# Side-chain replacements in a minibinder against a DUF6869 protein

The target is a DUF6869 domain-containing protein from Paracoccaceae, and the sequence used may represent one domain of it.

Target sequence: MSTPLPPELLTKFKDEPDCPAGTVTIDDLAAHWLAAPLGDQPNWAQSCVFVIGEVPGWAWEFVTCALPRLATPIHAVILAAGPLEDLIQAHGLFMIDQIEALAQTSARFRYVLSGVEFYDTDDAAEIDMFERLAKLRGPAMKSGIPVGGPLPAADGVVSVD

Starting design, an 88-residue minibinder: NEFFKYRMTYLARKLARVFAFYLKGTISREELIEQVERLKKKLDPISNDSEFVKEMKEILIKWLEKPDAKDDEYKELFEEVKEILYDN

In silico complex, binder last:
Amino acid sequence: MSTPLPPELLTKFKDEPDCPAGTVTIDDLAAHWLAAPLGDQPNWAQSCVFVIGEVPGWAWEFVTCALPRLATPIHAVILAAGPLEDLIQAHGLFMIDQIEALAQTSARFRYVLSGVEFYDTDDAAEIDMFERLAKLRGPAMKSGIPVGGPLPAADGVVSVD
Amino acid sequence: NEFFKYRMTYLARKLARVFAFYLKGTISREELIEQVERLKKKLDPISNDSEFVKEMKEILIKWLEKPDAKDDEYKELFEEVKEILYDN
């Protein structure tokens, strides 16, 4: 069962386009966030994703809910450059084992991870994290994203044997 | 390559949203500073020489050199960010 958003969060954004009146879960948010166009103004879904990104459990749930819903390579780019990269920057040391585990069982997640940029750091723990992540990602997204090309399967098996 | 254009578009929208949240009182000044520092870190590895990327980096650096800026100065930076966002 997906986590419901706090009602006060929706109230903050009720004047933004298409804000729902009722209860919204993180899974519902992922669907709406992916459906929102890359427009010139924020909507409620983009605002909510920004706020929940500061809570590690909510940020992770959002990524895992969005992943099976990705329909286009552009969806994968914005998930990579947005919520996933933000999660790694803010919570990566805390979440690295979960990130690795998902990358080993989801070809789609490995594709999305290939779009995450690392940052320069002197912190030994962050260096170790980025070395672990580098082994899991490929150059696919940065090598040019075919518009309209198929995405890897959300639950695709990476060979275990 | 469209990857860097889409990535930079997302980062610029996040910067504009962070400023809007601060101006509305949704986030504190300390939270604003932290978010801008995170965005600065995301921009450092970008090697794309596009005018859009250069302009956005210049705005971030300019803003970070004024840590005691007042609300009216943030409003001006917010409008500058919006102009770059919507001119590209």
């Amino acid at each position: 069962m997906s986590t419901p958003l706090p009602p006060e969060l929706l109230t903050k954004f009720k004047d933004e386009p298409d804000c729902p009146a009722g209860t919204v879960t993180i899974d519902d948010l992922a669907a709406h966030w992916l459906a929102a166009p890359l427009g010139d103004q924020p909507n409620w879904a983009q605002s909510c994703v920004f706020v929940i990104g500061e809570v590690p459990g909510w940020a992770w749930e959002f990524v895992t809910c969005a992943l099976p819903r990705l329909a286009t390579p552009i969806h994968a780019v914005i998930l990579a450059a947005g919520p996933l990269e933000d999660l790694i920057q803010a919570h990566g040391l805390f979440m690295i084992d979960q990130i690795e585990a998902l990358a080993q069982t989801s070809a789609r997640f490995r594709y999305v991870l290939s779009g995450v940029e690392f940052y320069d750091t002197d912190d030994a723990a962050e260096i170790d994290m980025f070395e672990r992540l580098a082994k899991l990602r490929g150059p696919a997204m940065k090598s040019g994203i075919p518009v309209g090309g198929p995405l890897p399967a959300a639950d695709g098996v990476v060979s275990v044997d | 390559n469209e990857f860097f254009k889409y990535r930079m578009t997302y980062l610029a929208r996040k910067l504009a949203r962070v400023f809007a949240f601060y101006l509305k009182g949704t986030i504190s000044r300390e939270e604003l500073i932290e978010q801008v520092e995170r965005l600065k870190k995301k921009l450092d590895p970008i090697s794309n020489d596009s005018e859009f990327v250069k302009e956005m980096k210049e705005i971030l650096i300019k803003w970070l050199e004024k840590p005691d800026a007042k609300d009216d100065e943030y409003k001006e930076l917010f409008e500058e960010v919006k102009e770059i966002l919507y001119d590209n």

The site on the target spans helices and adjoining loops. It combines nonpolar residues, including Phe13, Phe50, Ile74, Val77 and Ala81, with acidic ones, including Glu16, Glu54, Glu85, Asp86 and Glu117. The binder meets it with its first two helices. All structures here are modelled, and every binding outcome is a prediction drawn from them, not a measurement. Each mutant is made from, and compared with, the best design so far, called the parent sequence.

1. F21E+K42Q alters both helices. Binder Phe21, in helix 1, rests against target Phe13, Ser47 and Phe50, while binder Lys42, in helix 2, forms salt bridges with target Glu85 and Asp86. The pair is evaluated for its effect on binding, and the prediction is unfavorable. The new Glu21 pairs with target Lys12, and Gln42 hydrogen-bonds to target Asp86 and touches Gln89. These contacts probably fail to repay the lost aromatic packing and salt bridges, although the two replacements cannot be judged separately.

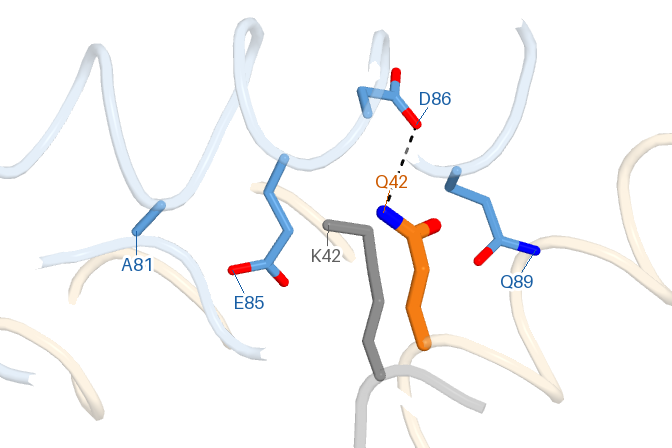
K42Q beside target Ala81, Glu85, Asp86 and Gln89, with the old side chain gray, the new one orange and target residues blue. Here and below, any dashes link polar atoms that lie close in one sampled model; some don't hold up in repeat predictions, and the text doesn't count them.

2. K42Y changes only the binder lysine that bridges target Glu85 and Asp86. The predicted result is a far poorer binder than the parent sequence. No reliable bound arrangement emerges, so new contacts cannot be described, but a bulky, neutral ring is plausibly ill suited to two neighboring carboxylates.

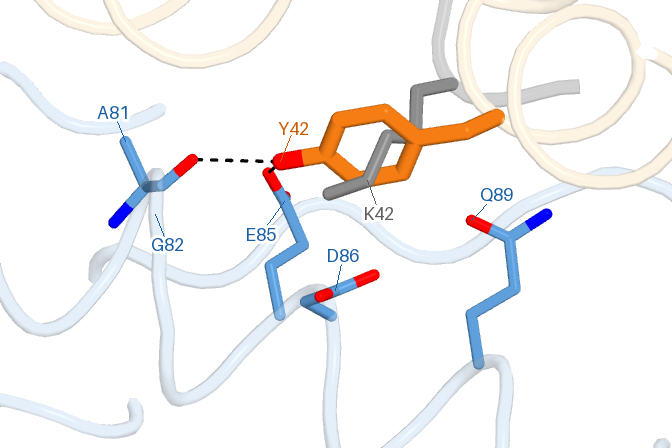
K42Y with target Ala81, Gly82, Glu85, Asp86 and Gln89.

3. K42E reverses the charge that the same binder position presents to target Glu85 and Asp86. This mutant is predicted to bind much more loosely. Its placement on the target is uncertain, and repulsion between like charges is the likely cause.

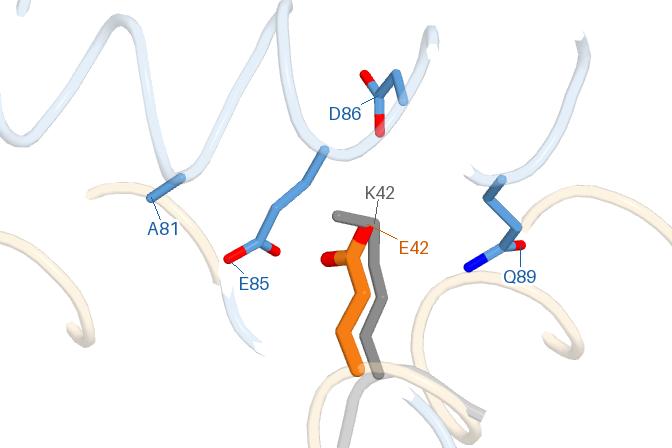
K42E with target Ala81, Glu85, Asp86 and Gln89.

4. P45I replaces a binder loop proline that only grazes target Glu117 and Phe118. In silico, it should lower affinity for the target. The isoleucine reaches target Tyr119, and binder Arg7 gains a hydrogen bond to the backbone of target Gly115, so the contacts do not explain the decline. Proline's rigidity may help to shape the loop.

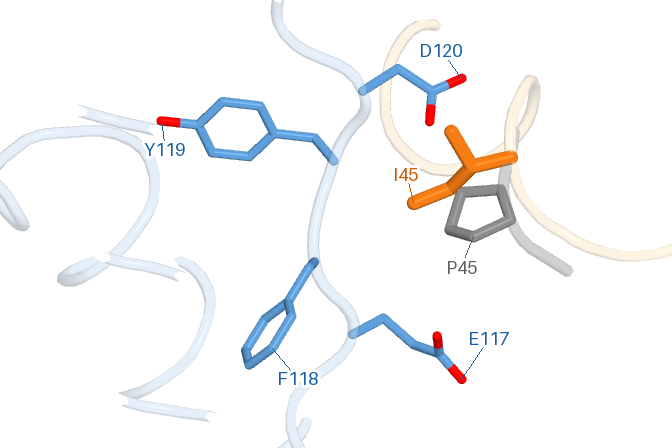
P45I with target Glu117, Phe118, Tyr119 and Asp120.

5. K42E+P45L changes both the binder lysine paired with target Glu85 and Asp86 and the proline near target Glu117 and Phe118. The computed effect on binding is severely harmful, and the model cannot place the mutant with confidence. K42E alone already causes a large decline, so the leucine evidently offers no rescue, though its own effect is unknown.

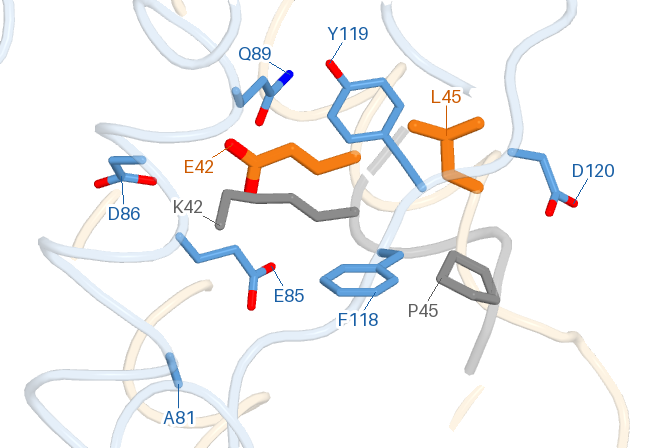
K42E+P45L with target Ala81, Glu85, Asp86, Gln89, Phe118, Tyr119 and Asp120.

6. F3Y+R7K makes two conservative replacements early in helix 1. Binder Phe3 lies against target Val77, Gly115, Met141, Lys142 and Ile145, while binder Arg7 touches target Ala81 and Glu117 and pairs with Glu85. The predicted effect on binding is favorable, and this mutant becomes the parent sequence. The tyrosine hydrogen-bonds to the backbone of target Gly115, and the lysine forms salt bridges with both target Glu85 and Glu117. Either the hydroxyl added to a packed ring or the second ion pair could account for the gain, as neither is tested alone.

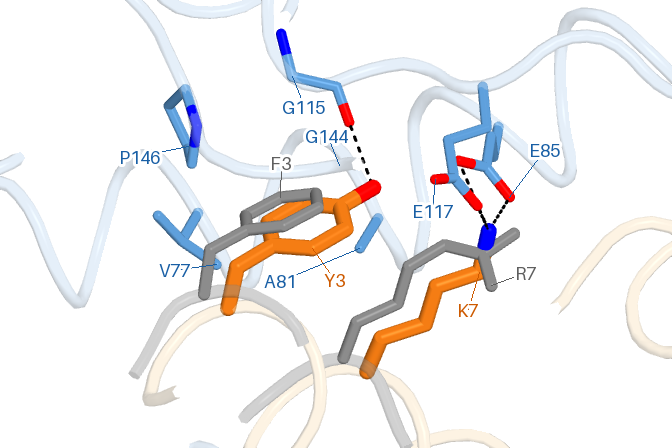
F3Y+R7K with target Val77, Ala81, Glu85, Gly115, Glu117, Gly144 and Pro146.

7. T9V+R38G replaces binder Thr9, which touches target Leu38 from helix 1, and binder Arg38, which reaches from helix 2 to pair with target Glu54 and contact Gln89 and Ala90. The mutant is expected to be a far poorer binder than the parent sequence. Valine keeps the threonine's contact, but glycine makes no lasting one, and binder Gln35 also loses its hydrogen bond to target Glu54. Leaving that acid without these partners is a plausible cause, as is glycine's low helix propensity, though the valine may contribute.

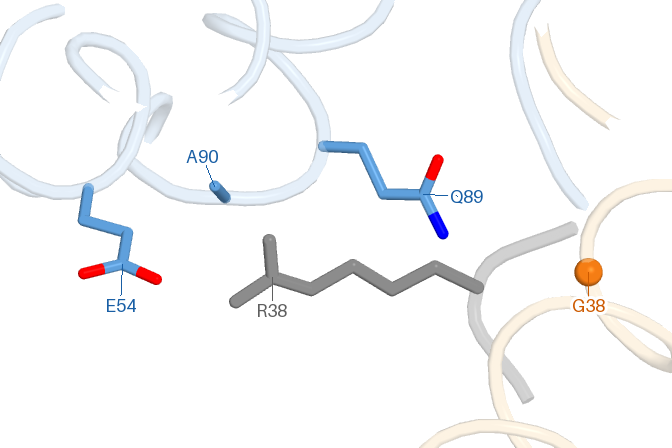
R38G with target Glu54, Gln89 and Ala90.

8. T9V+K42T again changes the threonine beside target Leu38, together with binder Lys42, which now pairs with target Asp86 and leans on Gln89. Predicted binding is much looser. Valine retains its contact, while the new Thr42 hydrogen-bonds to target Glu85 and Gln89 but offers no salt bridge. Binder Lys7 also loses its pairing with target Glu117. A need for positive charge would fit every replacement at binder position 42, although T9V is never examined alone.

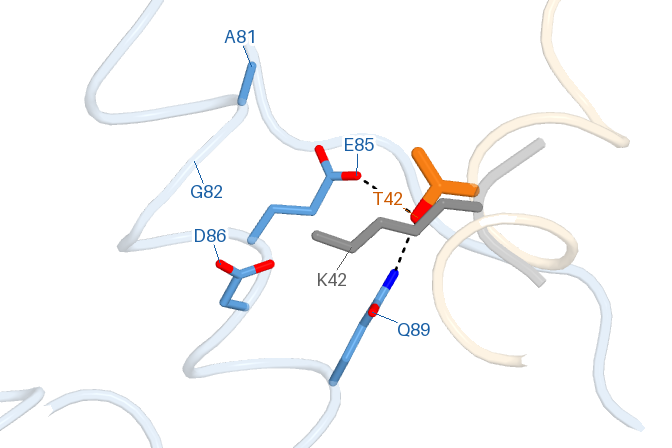
K42T with target Ala81, Gly82, Glu85, Asp86 and Gln89.

9. Y6F+K7Q takes the hydroxyl from binder Tyr6, which sits against target Leu38, Ile74 and Ile78, and the charge from binder Lys7, which bridges target Glu85 and Glu117. In silico, the pair should lower affinity sharply. There is no dependable model of the resulting contacts. Losing two salt bridges seems the likelier explanation, but the replacements are not separated.

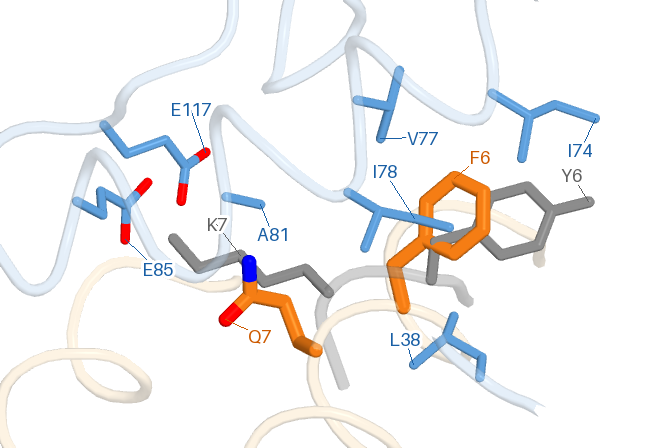
Y6F+K7Q overlaid on the parent pose, with target Leu38, Ile74, Val77, Ile78, Ala81, Glu85 and Glu117.

10. K14I concerns the middle of helix 1, where binder Lys14 lies along target Phe50 and forms a salt bridge with Asp86. It is predicted to hurt binding greatly, and the bound geometry is unresolved. Lysine can offer a hydrocarbon stem to the ring and a charged tip to the acid, whereas the shorter, branched isoleucine presumably fills the first role at best.

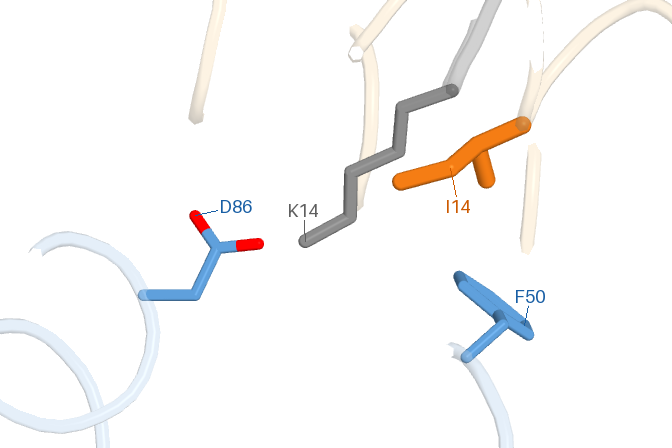
K14I with target Phe50 and Asp86.

11. Y10F+R17E changes two more helix 1 residues. Binder Tyr10 hydrogen-bonds to target Asp86 and touches Leu38, Phe50, Gly82 and Pro83. Binder Arg17 pairs with target Glu16, hydrogen-bonds to Gln46 and Ser47, and touches Phe50. The computed verdict on binding is strongly unfavorable. The phenylalanine settles against target Ile78, Ala81 and Gly82, and the glutamate against target Pro42 and Gln46, but neither keeps those polar bonds. Their loss, with negative charge added near an acidic surface, probably outweighs contacts gained elsewhere, though each replacement's share is unknown.

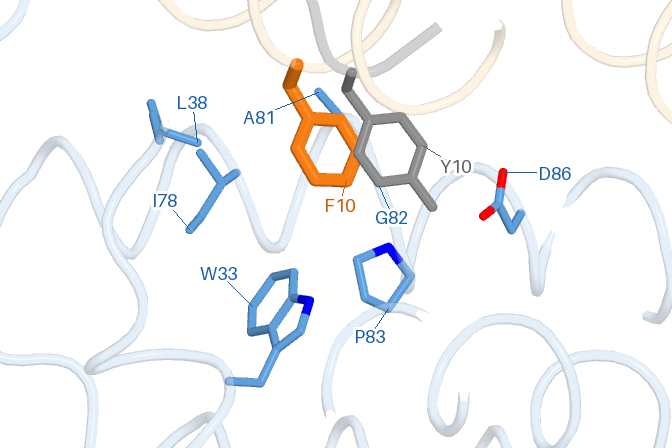
Y10F with target Trp33, Leu38, Ile78, Ala81, Gly82, Pro83 and Asp86.

12. Y6L puts an aliphatic side chain in place of the binder ring that touches target Leu38, Ile74 and Ile78. The prediction is a better binder, and the replacement joins F3Y+R7K in the parent sequence. Leucine nestles against target Ile74 and Val77, while binder Phe21 loses a contact with target Val51. The contacts alone do not make the gain obvious, but a compact, nonpolar, helix-favoring residue may fit this aliphatic patch better.

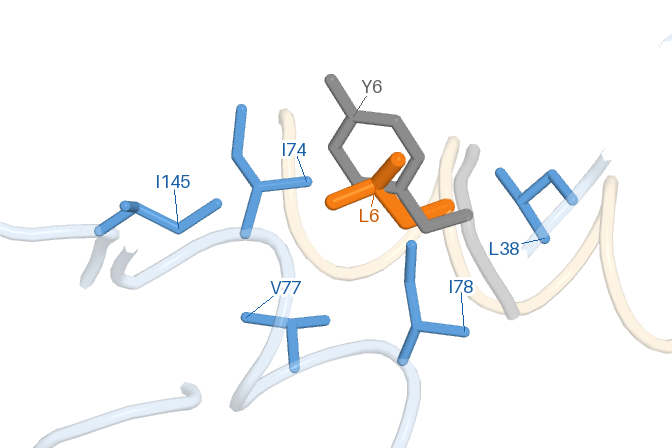
Y6L with target Leu38, Ile74, Val77, Ile78 and Ile145.

13. E2V replaces a glutamate near the binder's amino terminus that touches target Ile145. In silico, it should leave affinity about the same, and it is not carried forward. Valine makes the same contact, which suggests that charge matters little at this position.

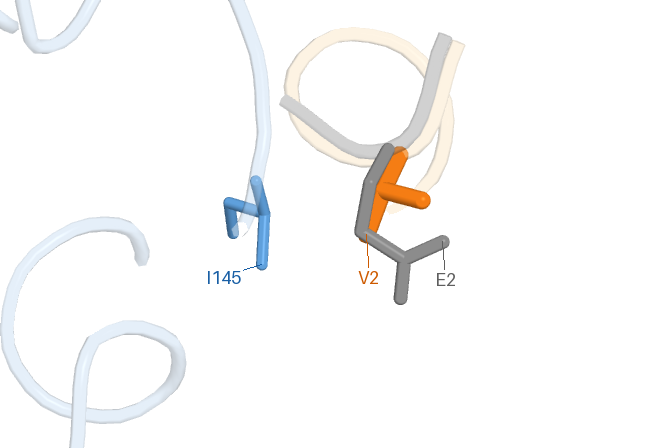
E2V with target Ile145.

14. R13S+A16N lies within helix 1. Binder Arg13 hydrogen-bonds to the backbone of target Leu38 and Gly39 and rests on Asp40, whereas binder Ala16 has no persistent target contact. The pair is predicted to hurt binding. Serine only brushes target Gly39 and Gln46, and asparagine finds no steady partner. Serine is probably too short to hold the target loop, although both new residues also favor helices less than those they replace.

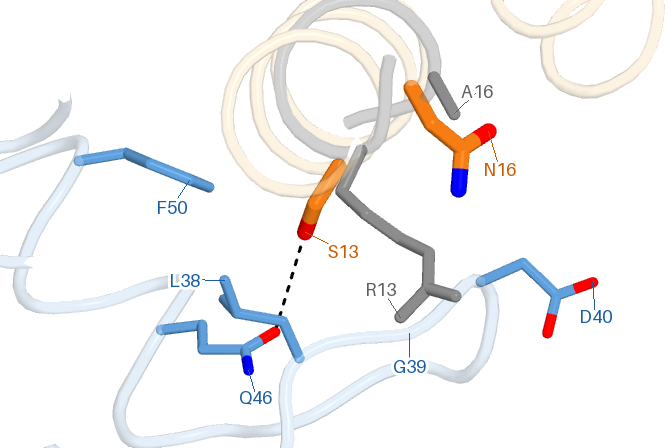
R13S+A16N with target Leu38, Gly39, Asp40, Gln46 and Phe50.

15. Y3E+Q35A replaces binder Tyr3, which bonds to the backbone of target Gly115 amid Val77, Ala81, Glu117, Met141 and Lys142, and binder Gln35 in helix 2, which touches target Phe50 and hydrogen-bonds to Glu54. The mutant is expected to bind far more loosely, and no trustworthy complex is obtained. Glutamate would exchange ring packing for a negative charge near target Glu117, and alanine cannot make the glutamine's side-chain hydrogen bond, so either or both may be responsible.

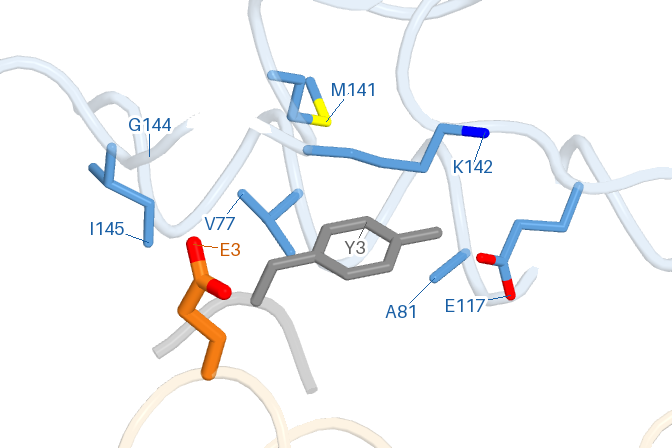
Y3E overlaid on the parent pose, with target Val77, Ala81, Glu117, Met141, Lys142, Gly144 and Ile145.

The best design overall is mutant 12, which carries F3Y+Y6L+R7K. Its interface is modelled with confidence, and it is predicted to bind far better than the starting design.

Final sequence: NEYFKLKMTYLARKLARVFAFYLKGTISREELIEQVERLKKKLDPISNDSEFVKEMKEILIKWLEKPDAKDDEYKELFEEVKEILYDN

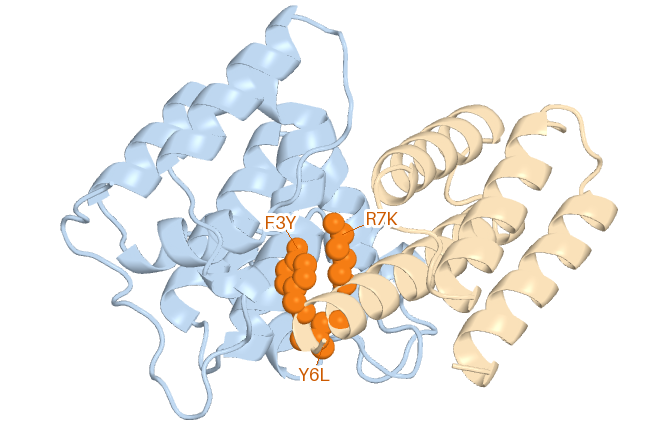
The final complex, with the target pale blue, the binder pale orange and the side chains of F3Y+Y6L+R7K as orange spheres.

The predictions favor a binder that meets this target's acids with long, positively charged side chains. Single replacements give the clearest support to binder Lys14 and Lys42, both directed at target Asp86. Paired replacements suggest similar roles for binder Lys7 at target Glu85 and Glu117, and for binder Arg38 at target Glu54. With the same caution, they favor hydrogen bonds from binder Tyr3 and Arg13 to target loop backbones, and from binder Tyr10, Arg17 and Gln35 to target Asp86, Gln46 and Glu54, respectively.

On the nonpolar patches, the predictions favor binder Leu6 against target Ile74 and Val77 and, less certainly, binder Phe21 against target Phe13 and Phe50. Binder position 45 fares better with proline than isoleucine, while position 2 accepts glutamate or valine. The changes to avoid are neutralizing or reversing the positive charges at the interface, replacing packed aromatic rings with acids, and shortening side chains that reach polar partners on the target.